The binder covered a face of the toluene monooxygenase target made mostly of strands, with flanking loops and the edge of a helix. All structures and binding effects described here came from computation, and none was tested by experiment.

Target sequence: MTDVTHEPQLVPLNGIFADDYSQLLIPVMSDDTLAVVAEKIAHHSEGKRVRKRDKAKVVYHEGRKVPMHLTVAEAGIGPLDHVRVDYED

Starting design, a 93-residue minibinder: EKFIFIIEEDDDDEDLGYTERYYDFDGYPITISSLRVNGKNIYQISAPIDDENTPETPLEVLVEFLESKGIKLRDITLYPKYDDGHIIFIIIV

The predicted pose of the binder on its target:
């Protein structure tokens, strides 16, 4: 990771939620936790193209589940990375 | 010509210029979303891909979209990728 200021950085992501058939360009901040990222990505389709469920969300980056308390920066998620959000089983 | 549905516009974008635009080609969904970052526009086009759908259609939509914006192919950086069953092209202008 390049040495960046302590200021939050805009990180646009390629995001998809659950069984949505649209992948979208979603703006997040480098200091957002993955819990916040999950909600930002889900916002565009939850209760619309994707049925809302009363379950927690999980985030996958590079095929691996990412701990939800990490920030975007701590998780090593960079601009234009693909991030998949789903409800946990 | 193609069937075009514009389902959603920016509703809470302050300075990011976020848009999303949906195309429906007889049930083949193609999505363009965009942001404005650091004085440049980022456009992302995505479409599901399988044995019944060809990647020619997303490419044709991309070309028409660029032409509609007056964007010359020589002025773009194109990043094709495949993630979670979708073909994706990313354009920074």
């Amino acid at each position: 990771m390049t040495d960046v200021t302590h200021e939050p950085q805009l990180v646009p992501l390629n995001g998809i939620f659950a069984d949505d058939y649209s992948q979208l360009l979603i703006p997040v901040m480098s200091d957002d936790t993955l819990a916040v990222v999950a909600e930002k990505i889900a916002h565009h389709s939850e209760g619309k193209r994707v049925r809302k469920r009363d379950k927690a969300k999980v985030v996958y980056h590079e095929g691996r589940k990412v701990p939800m308390h990490l920030t975007v920066a701590e998780a090593g998620i960079g601009p234009l990375d693909h991030v998949r959000v789903d409800y946990e089983d | 010509e193609k069937f075009i549905f514009i389902i959603e516009e920016d509703d809470d974008d302050e300075d990011l210029g976020y848009t999303e635009r949906y195309y429906d080609f007889d049930g083949y969904p193609i999505t363009i979303s965009s942001l404005r970052v650091n004085g440049k526009n980022i456009y992302q086009i995505s479409a599901p891909i399988d044995d019944e759908n060809t990647p020619e259609t997303p490419l044709e939509v991309l070309v028409e979209f660029l032409e509609s914006k007056g964007i010359k192919l020589r002025d773009i950086t194109l990043y094709p990728k495949y993630d979670d069953g979708h073909i994706i092209f990313i354009i920074i202008v």

One side of the target's surface was hydrophobic, formed by Leu10, Pro12, Leu25 and Pro27. Beside it lay the more polar Asn14, Tyr21, Ser22 and Gln23, with His44, Lys48, Arg49 and His82 around the margins. Each variant was built on and compared with the reference, the best design up to that point, beginning with the starting design.

The first variant combined Pro48Lys and Asp84Ser. Binder Pro48 had only grazed target Tyr21, while binder Asp84, in a loop, had packed against and hydrogen-bonded to target His82. The predicted grip on the target was tighter than before, and both substitutions were carried forward. The new lysine packed on Tyr21, and the serine kept the hydrogen bond without the packing. Binder Glu9 also formed a salt bridge with the target's own Lys48, although binder Leu16 left target Leu10. Laying a long side chain against the tyrosine ring may have helped, but neither substitution was tested alone.

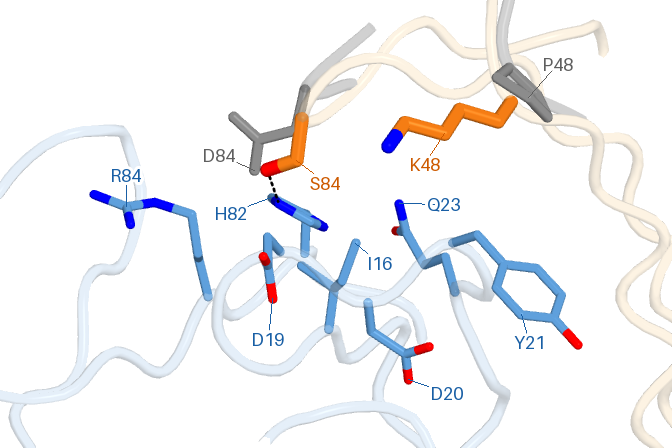
Binder Asp84Ser and Pro48Lys near target Tyr21, Gln23 and His82, with old side chains in gray, new ones in orange and target residues in blue. Here and below, any dashes link polar atoms that lie close in one sampled model; a bond that most other predictions lack is treated as absent in the text.

Tyr22Leu and Ser46Thr came next. Binder Tyr22 had packed on and hydrogen-bonded to target Arg49, and binder Ser46 had bonded to the backbone of target Gln23. Predicted binding fell far below that of the reference. No reliable bound arrangement emerged, so the cause was uncertain. A leucine side chain cannot hydrogen-bond to arginine, and threonine's extra methyl group might have crowded a close approach to the backbone.

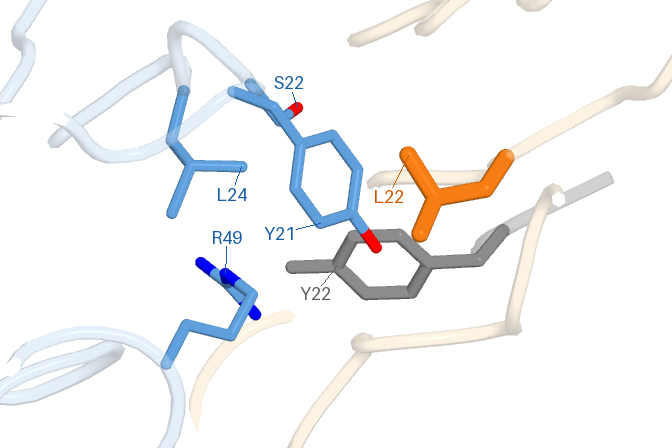
Binder Tyr22Leu with target Tyr21, Ser22, Leu24 and Arg49.

Lys81Arg and Asp83Glu changed the binder's fifth strand while preserving charge. Lys81 had hydrogen-bonded to the backbone of target Leu80, and Asp83 had packed on target His82 while its backbone bonded to target Gln23. Introducing the pair gave tighter modeled binding, and this variant became the reference. Glu83 kept the aspartate's contacts, whereas Arg81 only brushed Leu80. Binder Gln44 gained a hydrogen bond to target Asn14, and the Glu9 salt bridge disappeared. The gain may therefore have come indirectly, through better seating of the neighboring strand.

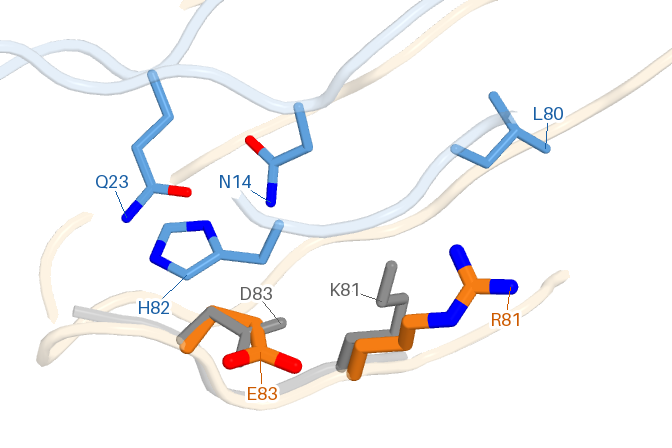
Binder Asp83Glu and Lys81Arg with target Asn14, Gln23, Leu80 and His82.

Glu83Met was paired with His86Arg. Binder Glu83 had touched target Gln23 and His82, while binder His86 had packed on Gln23 and hydrogen-bonded to it and to the backbone of target Tyr21. The resulting complex was predicted to be looser than the reference. Methionine preserved the contacts at position 83. Arginine still packed on Gln23 and reached target Ile16 and the Asp20 backbone, but lost the histidine's hydrogen bonds. Elsewhere, binder Asp11 bonded to target His44 and binder Val37 left target Leu10. Longer reach may have been a poor exchange for histidine's compact fit.

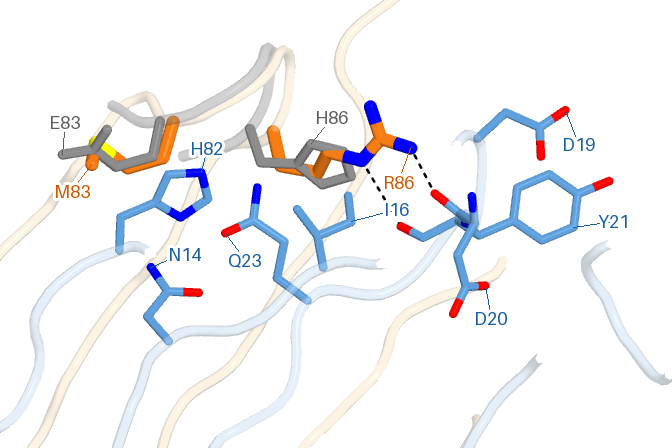
Binder His86Arg and Glu83Met with target Ile16, Asp20, Tyr21, Gln23 and His82.

Tyr18Gln and Tyr22His replaced tyrosines on the binder's second strand. Tyr18 had rested on target Pro27 and His44, and Tyr22 had packed on and bonded to target Arg49. Benchmarked against the reference, this variant ranked higher for predicted binding, and both substitutions were kept. Gln18 packed only on Pro27. His22 retained the Arg49 interactions and added a hydrogen bond to target Ser22, while binder Glu20 formed a salt bridge with Arg49. The smaller side chains plausibly let this polar network close up.

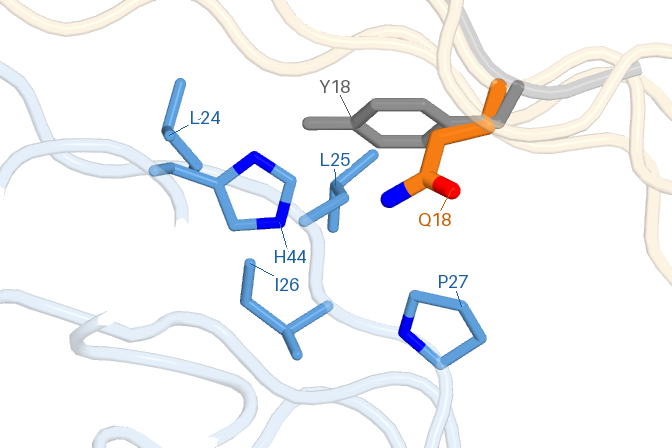
Binder Tyr18Gln with target Leu24, Leu25, Pro27 and His44.

Gln18Tyr restored a tyrosine, alongside Val37Phe. Binder Gln18 had contacted target Pro27, and binder Val37, on the third strand, had contacted target Leu10. The modeled grip was looser than the reference's. Tyr18 regained target His44, and Phe37 spread over target Leu10 and Pro12. This added packing did not explain the decline.

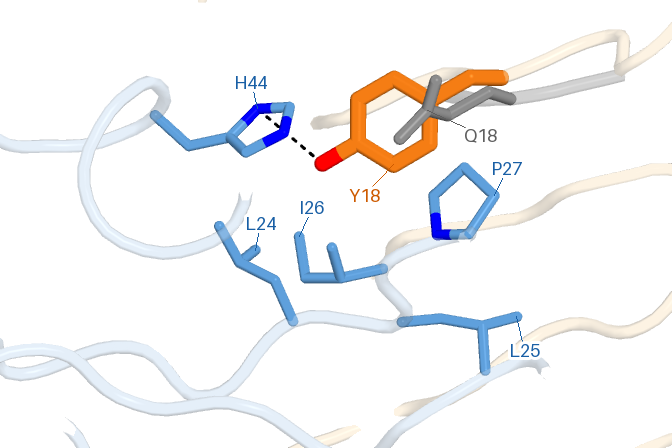
Binder Gln18Tyr with target Leu24, Leu25, Pro27 and His44.

Val37Phe was then combined with Ile4Val. Binder Val37 had packed on target Leu10, whereas Ile4, on the binder's first strand, had no stable contact with the target. The variant underperformed the reference by a wide margin in predicted binding. Val4 stayed off the interface, and Phe37 touched target Leu10, Pro12 and Pro79. Binder Glu20 lost its salt bridge to target Arg49, and binder Ser33 stopped packing on target Leu25. Trimming position 4 may have disturbed the binder's own packing, or the ring may have shifted its seating.

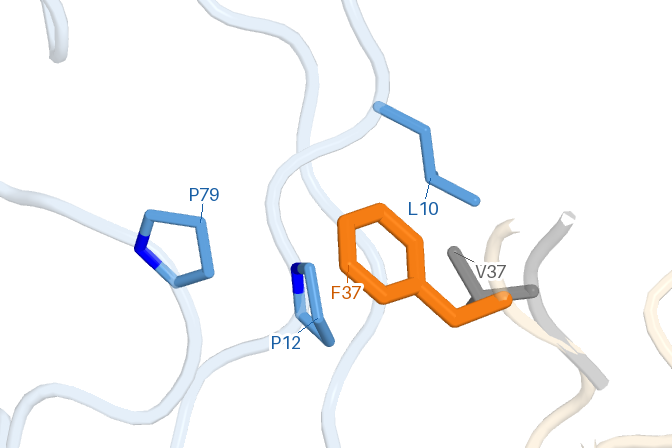
Binder Val37Phe with target Leu10, Pro12 and Pro79.

Asp11Glu and Thr31Ala followed. Binder Asp11 had no persistent target partner, while Thr31, on the binder's third strand, had packed on and hydrogen-bonded to target Ser22. With these substitutions, the model showed looser binding. Glu11 found no partner either, and Ala31 merely skimmed target Ser22 and Leu24. Binder His22 also lost its bond to that serine, and binder Leu16 left target Pro27. Removing the threonine hydroxyl was a plausible cause, since the hydrogen bonding around the target serine came apart.

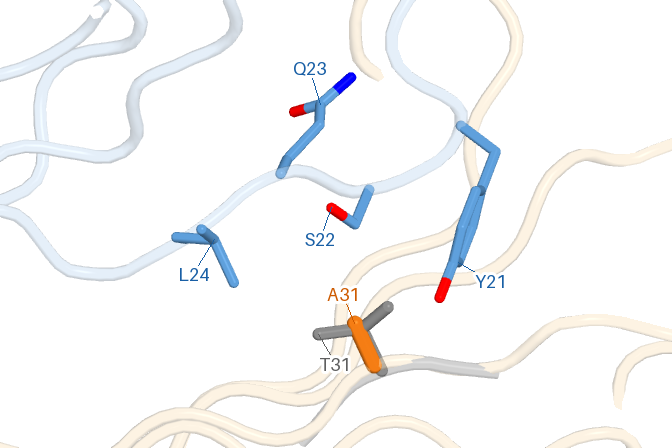
Binder Thr31Ala with target Tyr21, Ser22, Gln23 and Leu24.

Another variant joined Asp11Glu, at a binder position without steady contact, to Val37Phe, where the valine had met target Leu10. The computed complex was about as tight as the reference, which stayed in place. Glu11 remained unengaged, and Phe37 again covered target Leu10, Pro12 and Pro79 while binder Ser33 lost its packing on target Leu25. Phenylalanine thus seemed tolerable here, without evident benefit. That cast more suspicion on Gln18Tyr, Ile4Val and Thr31Ala in the preceding variants, though it did not isolate them.

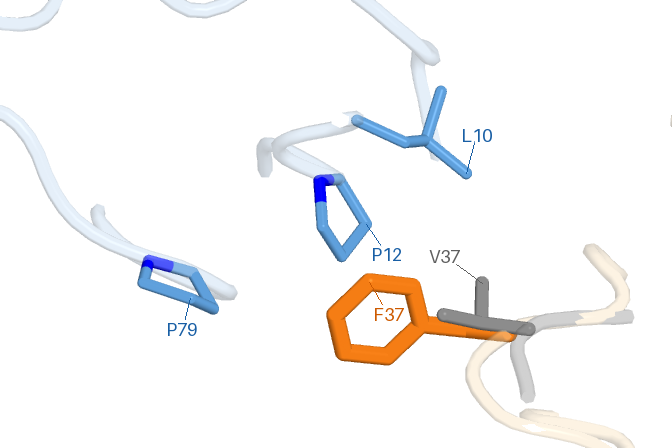
Binder Val37Phe beside target Leu10, Pro12 and Pro79.

Glu8Gly was tested with Glu83Asp. In the reference, binder Glu8 had formed a salt bridge with target Lys48, and binder Glu83 had contacted target Gln23 and His82. The pair ranked lower for predicted binding. Asp83 kept those contacts, but glycine abolished the salt bridge, and binder Leu16 came off target Leu10 and Pro27. New contacts from binder Val37 to target Pro12 and binder Arg81 to target Asn14 evidently did not compensate. Losing the charge and making the first strand more flexible could both have contributed.

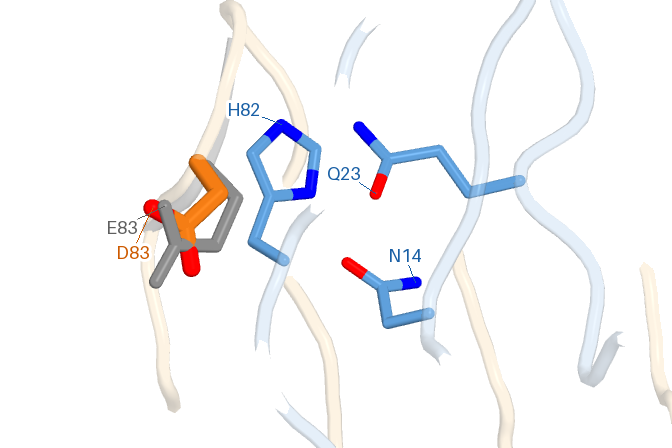
Binder Glu83Asp with target Asn14, Gln23 and His82.

Leu16Ala and His86Tyr altered separate parts of the interface. Leu16, in a binder loop, had lain on target Leu10 and Pro27, and binder His86 had packed on target Gln23. The predicted grip was far looser, and the binder could not be placed with confidence. Alanine was probably too short to cover the hydrophobic patch, and tyrosine may have been too large beside Gln23, but the effects could not be separated.

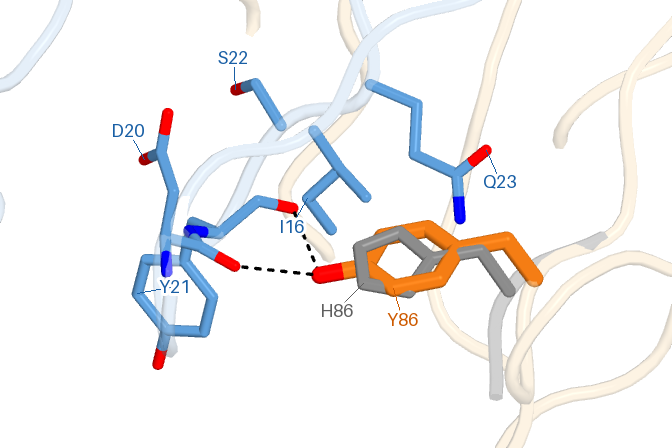
Binder His86Tyr with target Ile16, Asp20, Tyr21, Ser22 and Gln23.

Gln44Ile came with Arg81Lys. Gln44, on the binder's fourth strand, had packed on target Asn14 and Leu25 and hydrogen-bonded to Asn14 and the Gln23 backbone. Binder Arg81 had bonded to the backbone of target Leu80. Modeled binding fell well short of the reference, with no dependable docking arrangement. Since lysine had been accommodated in earlier designs, isoleucine was the likelier culprit, as it could not replace the amide's hydrogen bonds.

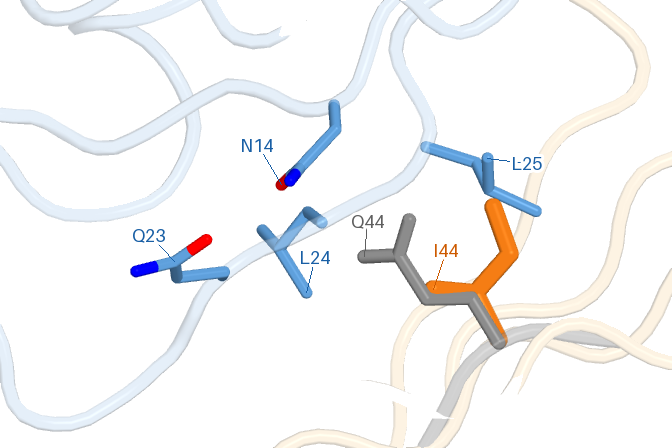
Binder Gln44Ile, laid onto the earlier design's pose, with target Asn14, Gln23, Leu24 and Leu25.

His22Trp and Val37Ser were made together. Binder His22 had linked target Ser22 and Arg49, and binder Val37 had packed on target Leu10. Introducing them loosened predicted binding. Tryptophan held no lasting contact, and serine scarcely reached Leu10. Binder Leu16 also left target Leu10 and Pro27, and binder Gln18 left Pro27. The fused ring may not have fitted where histidine and tyrosine had, while a small polar residue seemed ill suited to covering a leucine.

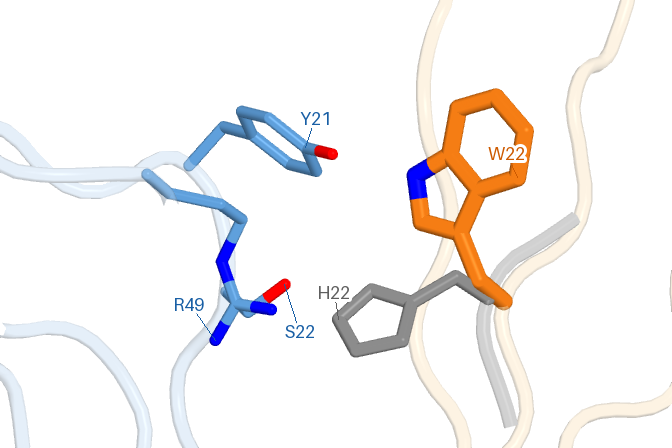
Binder His22Trp with target Tyr21, Ser22 and Arg49.

Gln18Arg was combined with Glu83Asp. Binder Gln18 had packed on target Pro27, and binder Glu83 had met target Gln23 and His82. The modeled complex was looser than the reference. Arg18 kept Pro27 and added target His44 and a hydrogen bond to the target's Leu25 backbone, while Asp83 matched the glutamate's contacts. Binder Asp10 gained a salt bridge to target Lys48, and binder Ser33 lost its packing on target Leu24. These mostly added contacts offered no clear explanation.

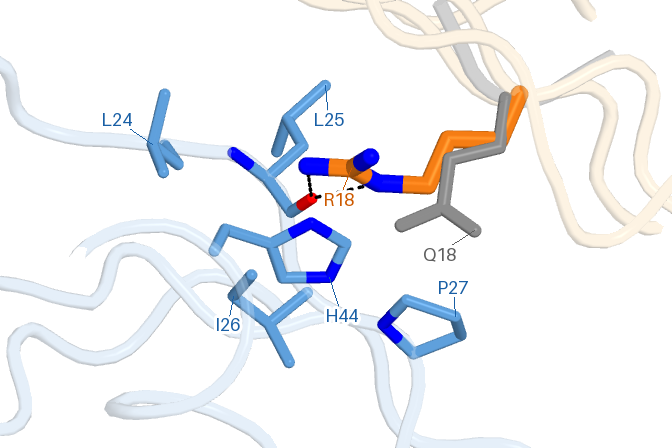
Binder Gln18Arg with target Leu24, Leu25, Pro27 and His44.

Arg81Tyr and Ile92Val both lay near target Leu80, whose backbone had accepted a hydrogen bond from binder Arg81 and which binder Ile92 had lightly touched. Against the reference, the variant ranked lower in computed binding. Tyr81 only grazed target Asn14, and Val92 made no steady contact, although binder Lys48 packed on target Tyr21. A rigid ring was perhaps less able than lysine or arginine to reach that backbone carbonyl.

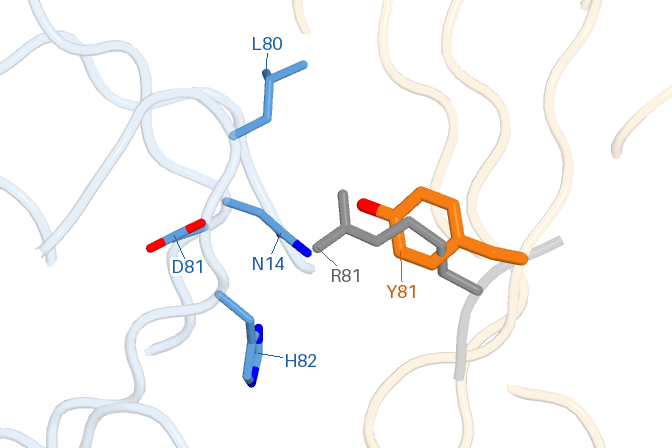
Binder Arg81Tyr with target Asn14, Leu80, Asp81 and His82.

His22Val accompanied Ile88Gln. Binder His22 had bonded to target Ser22 and Arg49, and Ile88, on the binder's sixth strand, had packed on target Gln23. The expected grip was looser than before. Val22 packed on target Tyr21 instead, and Gln88 hydrogen-bonded to target Asn14 and Gln23, while binder Ser46 lost its hold on Gln23. Binder Val37 and Lys48 gained packing on target Pro12 and Tyr21, respectively. Valine could not sustain the histidine's polar links, and the new glutamine may have disrupted an existing network.

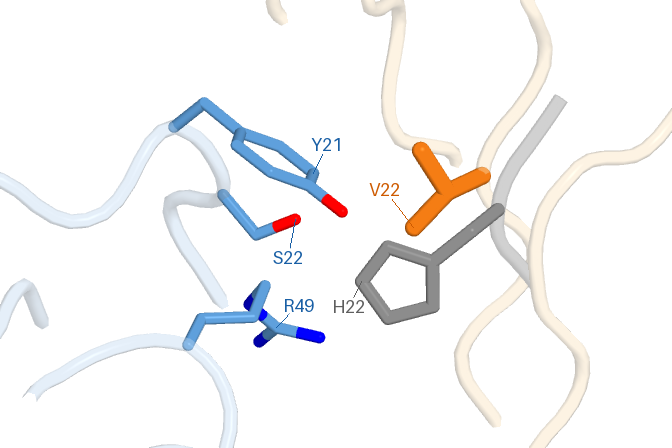
Binder His22Val with target Tyr21, Ser22 and Arg49.

Pro29Phe and Leu35Phe put aromatic rings on the binder's third strand. Pro29 had packed on target Tyr21, and Leu35 on target Pro12, Leu25 and Pro27. In predicted binding, the variant greatly underperformed the reference. Phe29 had no stable partner, and Phe35 kept Pro12 and Leu25 but lost Pro27. Binder Ile42 left target Leu80, while binder Lys48 packed on Tyr21. The larger side chains probably fitted these surfaces less closely, and removing proline may also have changed the backbone.

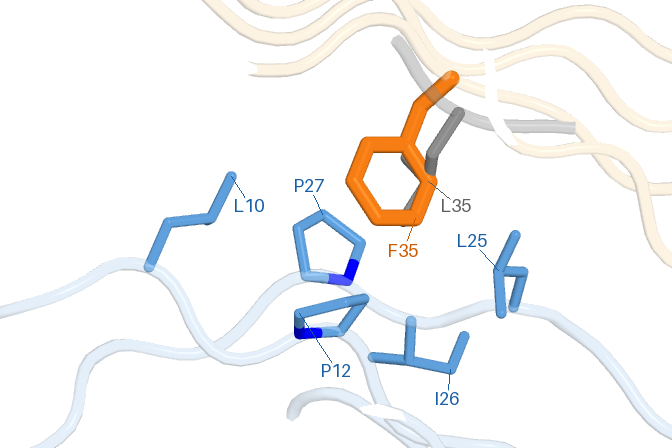
Binder Leu35Phe with target Leu10, Pro12, Leu25 and Pro27.

Leu16Gln and Pro29Glu made nonpolar positions polar. Binder Leu16 had covered target Leu10 and Pro27, and binder Pro29 had rested on target Tyr21. With both introduced, computed binding was looser. Gln16 retained only Pro27, while Glu29 still packed on Tyr21. Binder His22 lost its hydrogen bond to target Arg49, and binder Ser46 and Ile88 stopped packing on target Gln23. Poorer hydrophobic coverage was one possible reason, and the scattered losses suggested a wider shift in fit.

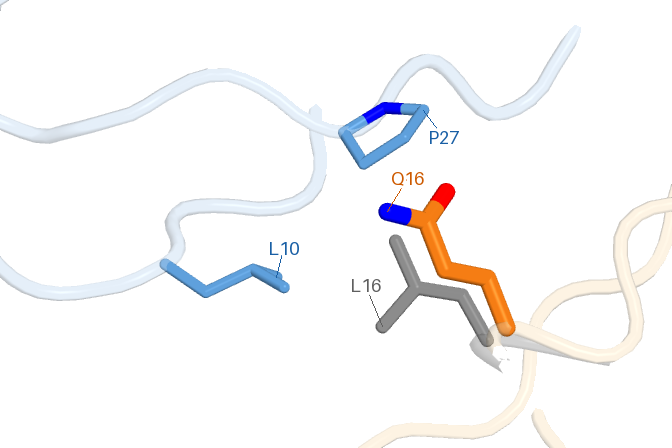
Binder Leu16Gln with target Leu10 and Pro27.

Gln44Leu was paired with Glu83Gln. Binder Gln44 had engaged target Asn14, Leu25 and the Gln23 backbone, and binder Glu83 had contacted target Gln23 and His82. The complex was predicted to be far looser than the reference, and no convincing bound position was found. Position 83 had kept its contacts as aspartate, glutamate and methionine, so the loss of the amide at 44 was the more plausible cause, echoing the isoleucine variant.

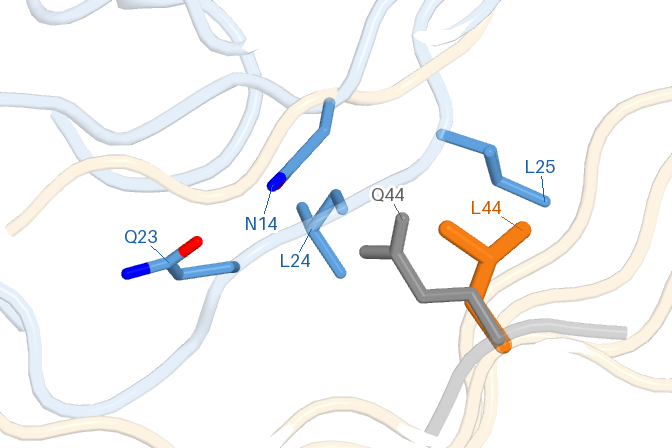
Binder Gln44Leu, laid onto the earlier design's pose, with target Asn14, Gln23, Leu24 and Leu25.

The best design overall was the reference established by Tyr18Gln and Tyr22His, which also carried Pro48Lys, Asp84Ser, Lys81Arg and Asp83Glu. Its predicted binding ranked far above the starting design's, and its interface was modeled with confidence.

Final design: EKFIFIIEEDDDDEDLGQTERHYDFDGYPITISSLRVNGKNIYQISAKIDDENTPETPLEVLVEFLESKGIKLRDITLYPRYESGHIIFIIIV

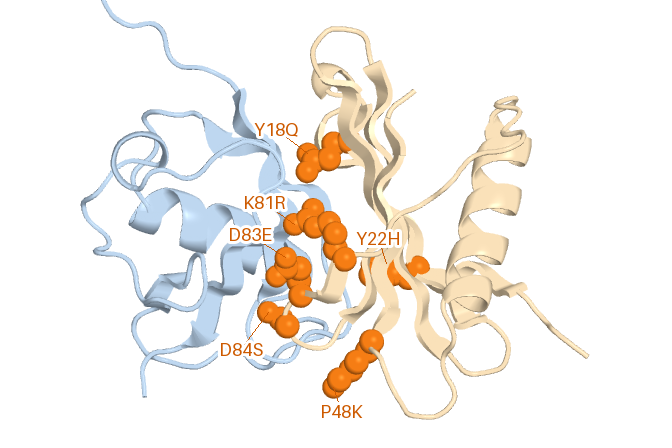
The whole final complex, with the target in pale blue, the binder in pale orange and side chains that differ from the start as orange spheres.

Because substitutions came in pairs, preferences at individual positions remained inferences. At the polar center, the predictions favored an amide at binder position 44, bonding to target Asn14 and the Gln23 backbone. Binder Ser46, His86 and Ile88 surrounded Gln23, and small hydroxyl side chains at binder positions 31 and 33 bonded to target Ser22 and the Leu25 backbone. Binder position 22 was best served by a single ring able to hydrogen-bond, with histidine linking target Ser22 and Arg49.

Over the target's Leu10, Pro12, Leu25 and Pro27, the predictions favored aliphatic side chains of moderate size, namely binder Leu16, Leu35, Val37 and Ile42, with Gln18 at the edge. They also favored keeping binder Pro29 against target Tyr21. Around the rim, the best design placed binder Glu8 and Glu20 opposite target Lys48 and Arg49, binder Arg81 at the target's Leu80 backbone, and binder Glu83 and Ser84 against target His82.

The changes to avoid, on these predictions, were hydrophobic replacements for binder Gln44, aliphatic residues or tryptophan at binder position 22, small or polar replacements on the hydrophobic patch, and added bulk at binder positions 29, 35 and 86. Extra contacts alone did not reliably improve modeled binding, and the predictions favored side chains that fitted without disturbing the surrounding hydrogen bonds.